The target is a DUF4426 domain-containing protein from Priestia.

Target sequence: MKKWLIFSRTSLLLVGIVGSSVYIRGGESLQTGTIITFPENKKFVAIELSNQSSFTSVHLIDVQVNNQAYPSGLELKQVEANKIITLSDQIDQPMTLQEIQKKNIERSNKKYMLKITHSKPIDRVSLTYKYVGKTQTQAIIFD

Starting binder: NPPKRIIISPTKDDVEMVLDPGITRMQVMAGLIVIVDVIVDNPPEYSKKSFEKTIELLDKLGEKFGVPKEVVEELKKKLREKLAQL

Every structure and binding outcome here is a computational prediction, and none comes from an experiment.

Q: Does the binder swap Gln27→Leu improve or worsen predicted binding to the target?

A: It worsens it. Gln27, in the binder's first helix, hydrogen-bonds to target Thr34, which a leucine side chain cannot do. That loss is a plausible cause, but the new complex is too uncertain for its contacts to be read. The starting binder remains the working design.

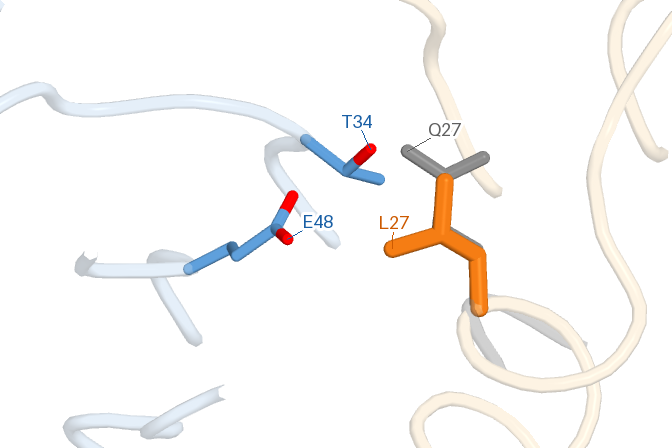
Gln27→Leu beside target Thr34 and Glu48, with the old side chain gray, the new one orange and target residues blue. These views use one predicted model apiece and draw its polar contacts as dashes; the text counts only contacts that most of the models share.

Q: Is Ile35→Val + Pro68→Ser expected to increase the binder's affinity?

A: No; little change is expected. Binder position 35, in the first helix, has no lasting contact with either side chain. Loop residue Pro68 rests against target Asn82, while serine only grazes Ala81 and Asn82, suggesting that this loop contact matters little. Neither swap is kept.

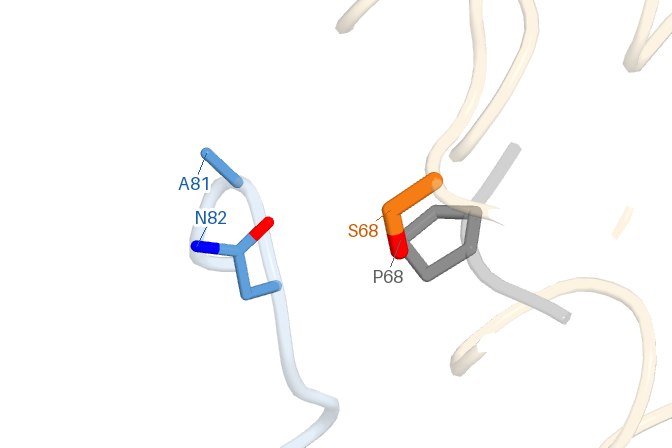
Pro68→Ser beside target Ala81 and Asn82.

Q: What does Ala30→Leu + Val34→Leu do to the modelled strength of the complex?

A: Nothing notable. In the first helix, Leu30 keeps alanine's contact with target Met113 and also reaches Glu48 and Val79. Leu34 keeps valine's contacts with target Ile36 and Phe38 and adds Met113. This largely hydrophobic surface seems to accept the extra bulk without rewarding it, and the working design stands.

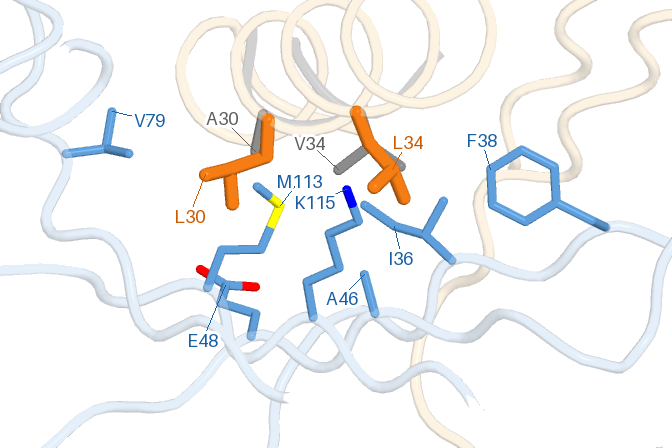
Ala30→Leu + Val34→Leu among target Ile36, Phe38, Glu48, Val79 and Met113.

Q: Is any binding benefit predicted from Ile33→Asp?

A: Yes, a large one. Ile33, in the first helix, lies against target Ile84. Aspartate keeps that contact and also meets target Lys77, forming a salt bridge. The binder shifts too, so that its Ser9 hydrogen-bonds to target Glu40 and its Met29 reaches target Ile84. Giving the lysine a polar partner probably helps, as may the repositioning. Asp33 enters the working design.

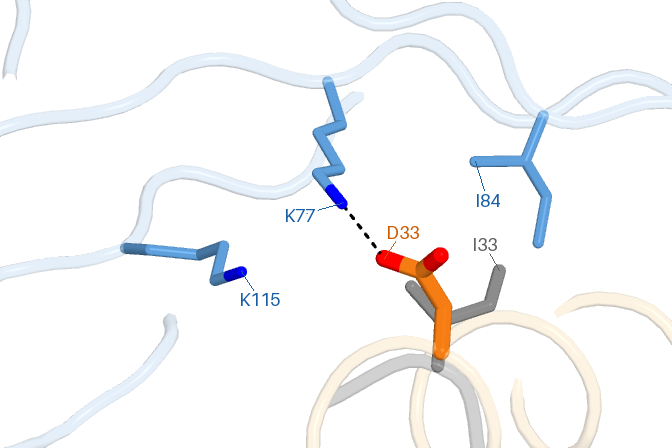
Ile33→Asp beside target Lys77, Ile84 and Lys115.

Q: Would you expect Ile8→Trp + Met29→Tyr to loosen or tighten the binder's hold?

A: It is predicted to loosen. On the binder's strand, Trp8 retains the backbone bond to target Thr37 and contact with Phe38, but loses Ile36. In the helix, Tyr29 leaves target Ala81, stays against Ile84 and hydrogen-bonds to the backbone of Asn82 and Lys83. Binder Ser9 and Pro10 lose target Glu40 and Phe38, respectively, so the larger rings may unseat the strand. Both swaps are dropped.

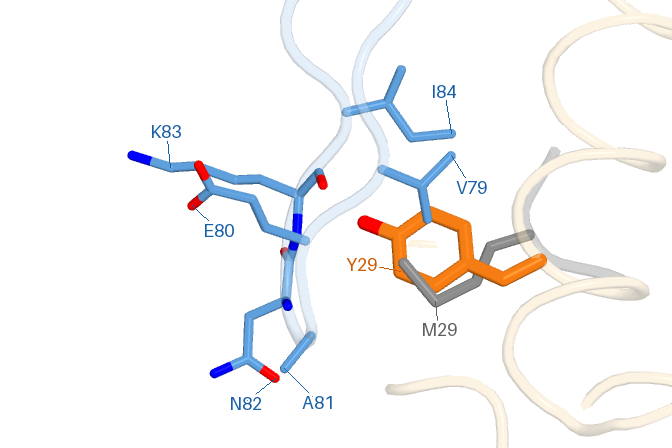
Met29→Tyr beside the target stretch from Val79 to Ile84.

Q: Can you tell me whether Ser9→Arg improves or worsens predicted binding?

A: It improves it. Ser9, on the binder's strand, hydrogen-bonds to target Glu40. Arginine makes a salt bridge there instead and lays its long side chain against target Pro39 and Glu40. Opposite charges and added packing probably both contribute. Arg9 joins Asp33 in the working design.

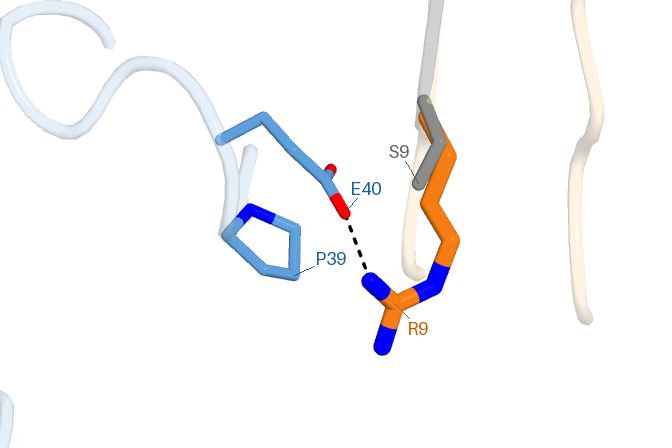
Ser9→Arg beside target Pro39 and Glu40.

Q: Is Met26→His + Val71→Lys expected to increase affinity?

A: No; a large decrease is expected. Met26, in the first helix, touches target Val79, Glu80 and Asn109, whereas histidine reaches only Val79. In the third helix, position 71 trades target Asn82 for Ile84, while binder Met29 loses target Val79 and Ile84. A stiffer residue at 26 or a charge beside this hydrophobic patch could be responsible. Neither is kept.

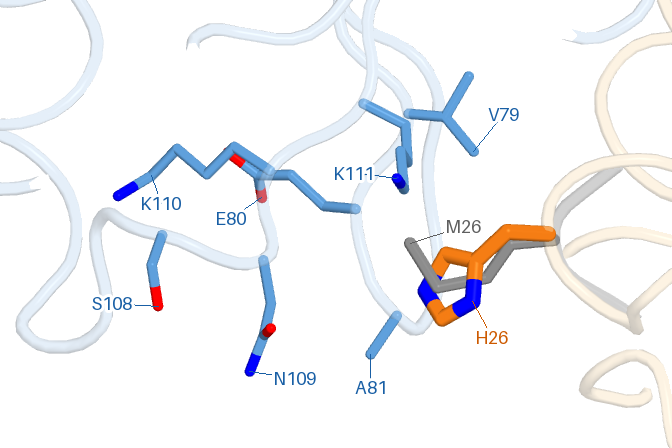
Met26→His near target Val79, Glu80, Asn109 and Lys111.

Q: What does Arg25→Lys + Asn42→Phe do to the computed strength of the complex?

A: It weakens it greatly. Arg25, in the first helix, only brushes target Ala81, and lysine hydrogen-bonds to that residue's backbone. In a binder loop, Asn42 skims target Phe44, while phenylalanine settles against target Asn41. These apparent gains do not explain the decline. The working design is unchanged.

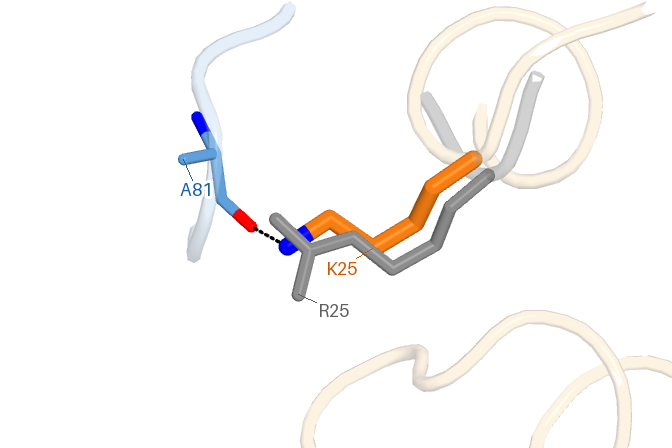
Arg25→Lys beside target Ala81.

Q: Is there any predicted benefit from Ile6→Val?

A: None; it is a serious liability. Ile6 pairs the binder's strand with the target's through backbone bonds to Ile35 and Thr37, while its side chain covers target Thr34 and Ile36. Valine, one carbon smaller, preserves the bonds and the Ile36 contact but no longer reaches Thr34. Side-chain fit therefore seems to matter even with the strands still paired. Ile6 stays.

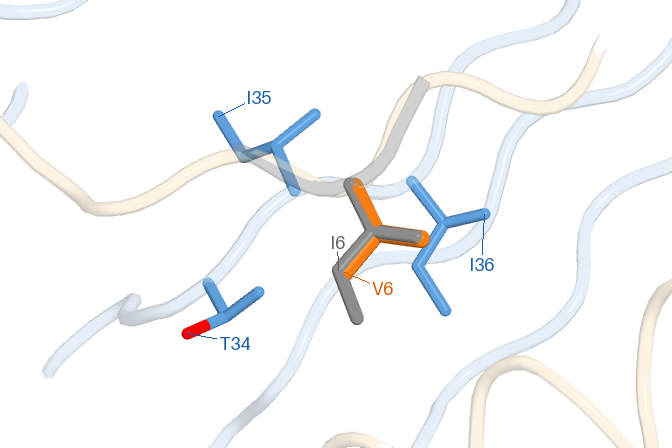
Ile6→Val beside target Thr34, Ile35 and Ile36, with the old binder laid onto the new pose.

Q: Would you expect Lys4→Glu + Arg25→Lys to change the binder's hold?

A: Yes, the predicted hold is much looser. Binder position 4, in the loop before the strand, keeps its backbone bond to target Ile35 despite the charge reversal. Lys25 again bonds to the backbone of target Ala81. The contacts offer no clear cause, and although Lys25 has now appeared in two poor designs, it had a companion each time. Both swaps are left behind.

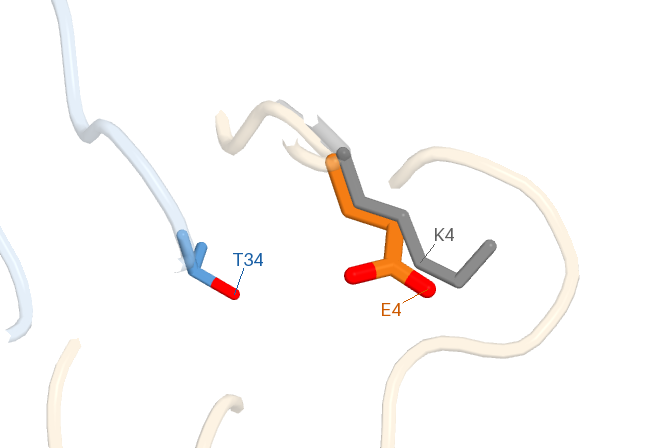
Lys4→Glu beside target Thr34.

Q: Does Ile6→Asn + Arg25→Tyr improve or worsen modelled binding?

A: It worsens it sharply. Asn6 hydrogen-bonds to target Thr34 but gives up isoleucine's contact with Ile36, and binder positions 6 and 8 both lose their backbone bonds to target Thr37. Tyr25 sits more firmly on target Ala81 than arginine does and bonds to its backbone. Frayed strand pairing is a likely cause, though the swaps cannot be separated. Neither goes forward.

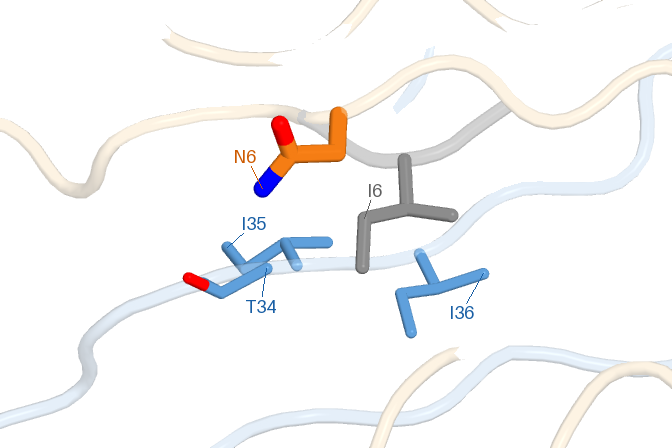
Ile6→Asn beside target Thr34, Ile35 and Ile36.

Q: Is Arg9→Phe + Val71→Ala expected to raise affinity for the target?

A: No; a steep drop is expected. Phe9 still leans on target Pro39 but loses Glu40, salt bridge included. Ala71 hardly reaches target Asn82, where valine rests. Losing the charge pair fits the earlier gain from arginine, although the shorter side chain at 71 may share the blame. Arg9 and Val71 remain.

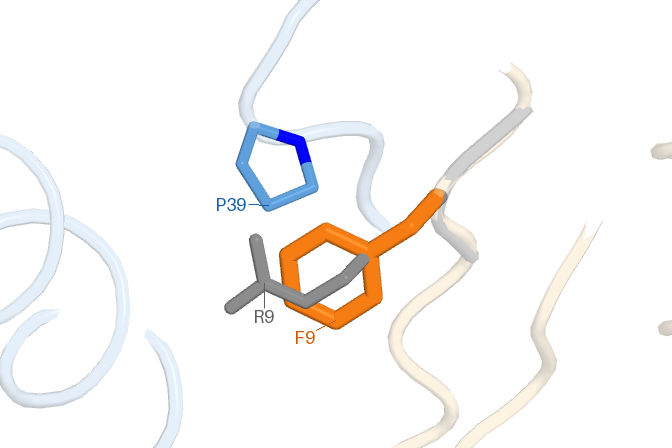
Arg9→Phe beside target Pro39, with the old binder superimposed on the new pose.

Q: What does Asp33→Trp do to the predicted strength of the complex?

A: It weakens it. Tryptophan keeps contact with target Lys77 and Ile84 and spreads onto Glu75 and Met113. However, Lys77 loses its salt bridges to both binder Asp33 and binder Asp37. The broader packing apparently fails to make up for them, so Asp33 is retained.

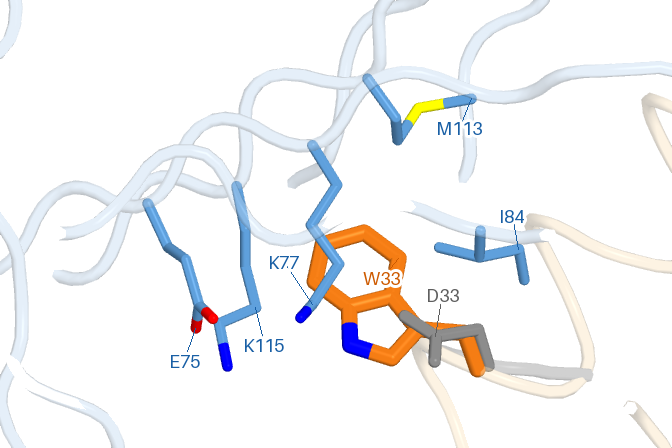
Asp33→Trp among target Glu75, Lys77, Ile84, Met113 and Lys115.

Q: Is any binding benefit expected from Asp33→Tyr?

A: None; it is a major predicted liability. Tyrosine touches only target Ile84, giving up the salt bridge and packing with Lys77. It also lacks tryptophan's wider contacts, which may explain the greater cost. The swap is discarded.

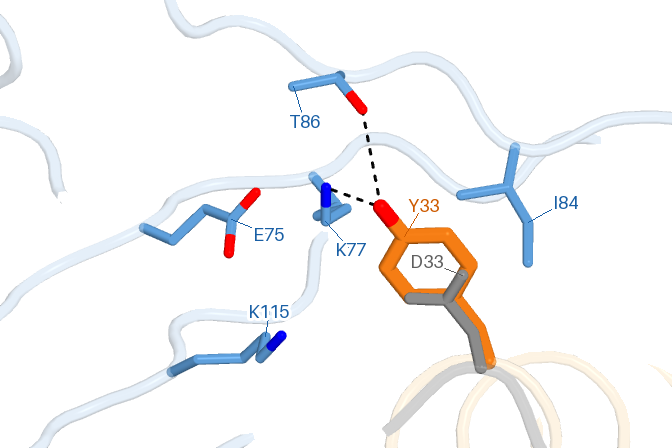
Asp33→Tyr among target Glu75, Lys77, Ile84, Thr86 and Lys115.

Q: Would you expect Arg9→Pro + Met26→Arg to tighten or loosen the binder's hold?

A: It is expected to loosen greatly. Arg9 pairs with target Glu40, and Met26 lies against target Val79, Glu80 and Asn109. The new design cannot be placed reliably, so any explanation rests on chemistry: proline removes the charge and suits strands poorly, while arginine puts a charge where a nonpolar side chain sat. Neither swap is adopted.

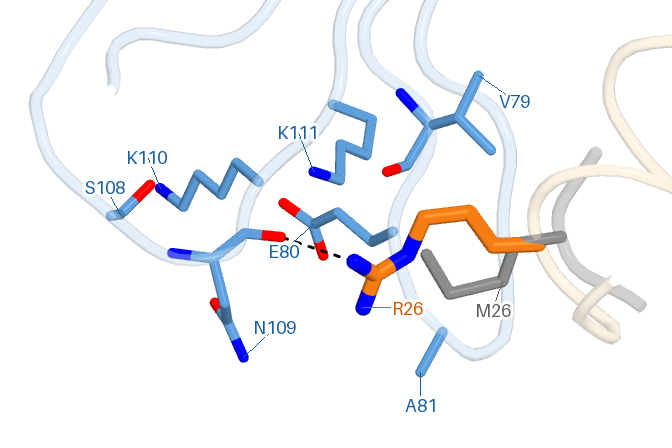
Met26→Arg near target Val79, Glu80, Asn109 and Lys111.

Q: Can you tell me whether Asp41→Leu improves or worsens computed binding?

A: It worsens it. Asp41, at the end of the first helix, forms a salt bridge with target Lys115, whereas leucine finds no consistent partner. The charge pair appears useful, and Asp41 stays in the working design.

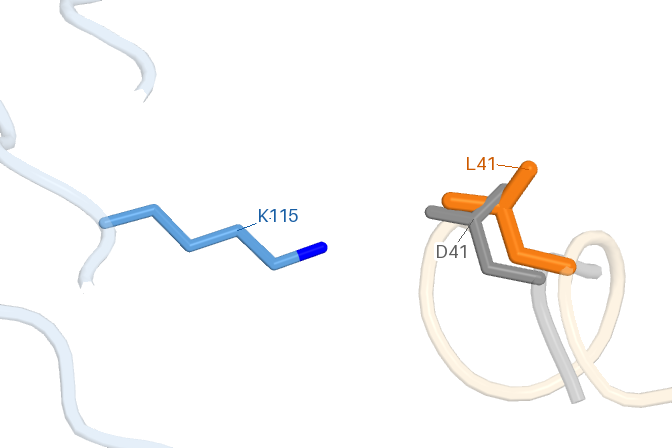
Asp41→Leu beside target Lys115.

Q: Is Ile7→Thr + Asp33→Ser expected to increase affinity?

A: Yes, an increase is expected. On the strand, Thr7 touches target Pro39 as isoleucine does, and nearby binder Arg5 gains contact with target Ile35. Ser33 still sits against target Lys77 and Ile84, with a hydrogen bond to the lysine replacing the salt bridge. A small neutral partner may thus be enough for Lys77, but neither swap can be credited alone. Both enter the working design.

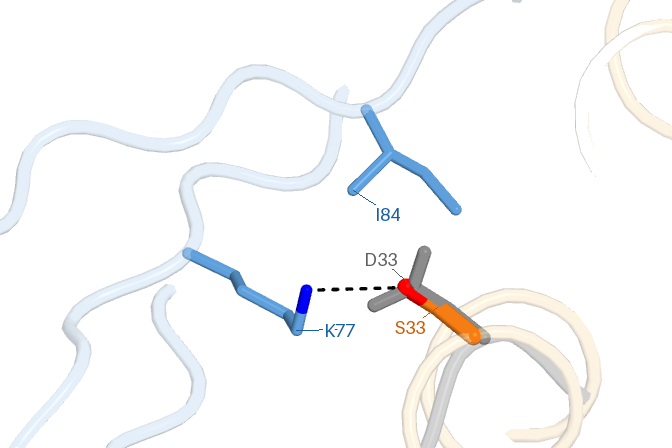
Asp33→Ser beside target Lys77 and Ile84.

Q: What does Lys4→Arg + Arg5→Glu do to the modelled strength of the complex?

A: It weakens it. Binder position 4 keeps its backbone bond to target Ile35. On the strand, Arg5 lies across target Ile35 and Thr37, while the shorter glutamate touches only Thr37 and hydrogen-bonds to it. Lost packing or the reversed charge may be the cost, though an effect of Arg4 cannot be excluded. Both swaps are dropped.

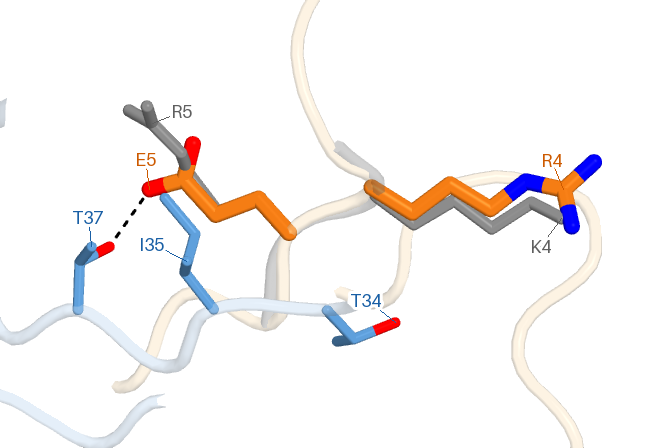
Lys4→Arg + Arg5→Glu beside target Thr34, Ile35 and Thr37.

Q: Is any binding benefit predicted from Arg9→Pro + Ser33→Asp?

A: None; the predicted penalty is large. Pro9 loses arginine's contacts with target Pro39 and Glu40. Asp33 turns serine's hydrogen bond with target Lys77 back into a salt bridge. Since aspartate served well here earlier, proline is the likelier cause, although this design does not isolate it. The working design stands.

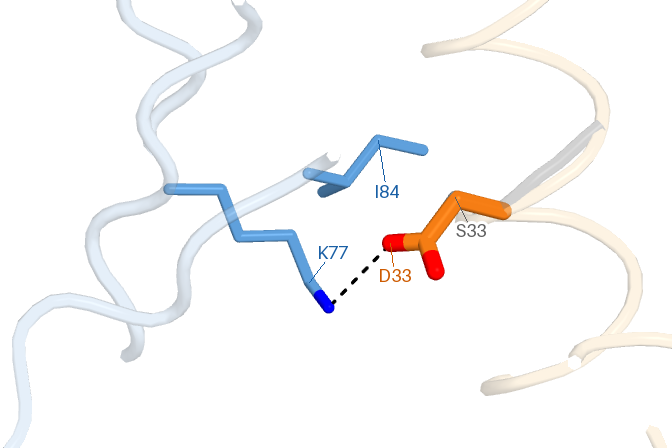
Ser33→Asp beside target Lys77 and Ile84, with the old binder overlaid on the new pose.

The best design overall carries Ile7→Thr + Ser9→Arg + Ile33→Ser relative to the start. It is predicted to bind far better than the starting binder, and its interface is modelled with confidence.

Final binder: NPPKRITIRPTKDDVEMVLDPGITRMQVMAGLSVIVDVIVDNPPEYSKKSFEKTIELLDKLGEKFGVPKEVVEELKKKLREKLAQL

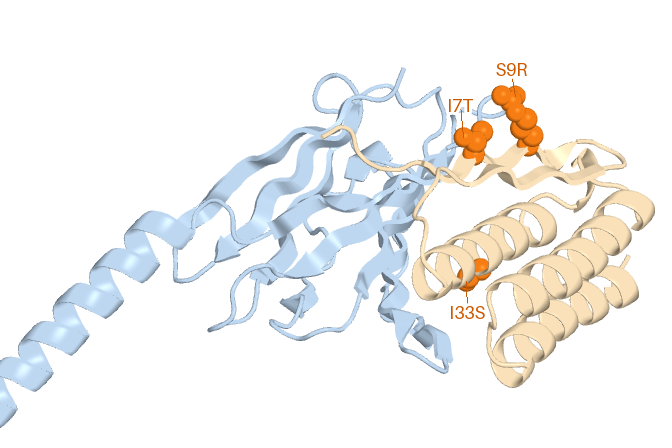
The whole final complex, with the target pale blue, the binder pale orange and side chains that differ from the start as orange spheres.

The predictions favor a binder that pairs a strand with target Ile35 and Thr37 and lays a helix across the neighboring sheet. On the binder's strand, they favor isoleucine at 6, long enough to cover target Thr34 and Ile36, and a long, positive side chain at 9 for target Glu40. The best design also keeps Arg5 against target Ile35 and Ile8 against target Ile36 and Phe38, though the evidence for these comes from paired swaps.

Along the binder's helix, the predictions favor a small polar residue at 33, serine or aspartate, to engage target Lys77. They also favor an acid at 41 for target Lys115 and a hydrogen-bonding Gln27 for target Thr34. Binder Asp37 pairs with both lysines, while Met26 and Met29 supply flexible packing around target Val79 and Ile84. Enlarging binder positions 30 and 34 together brings no predicted gain.

The swaps to avoid are those that shorten binder Ile6, put a large aromatic ring at 33, or replace Gln27 or Asp41 with leucine. Designs that replace Arg9, Arg25 or Met26 also fare poorly, though always with a second swap present. Extra contact alone does not reliably improve predicted binding; the favored designs keep the strands closely fitted and give target Glu40, Lys77 and Lys115 suitable polar partners.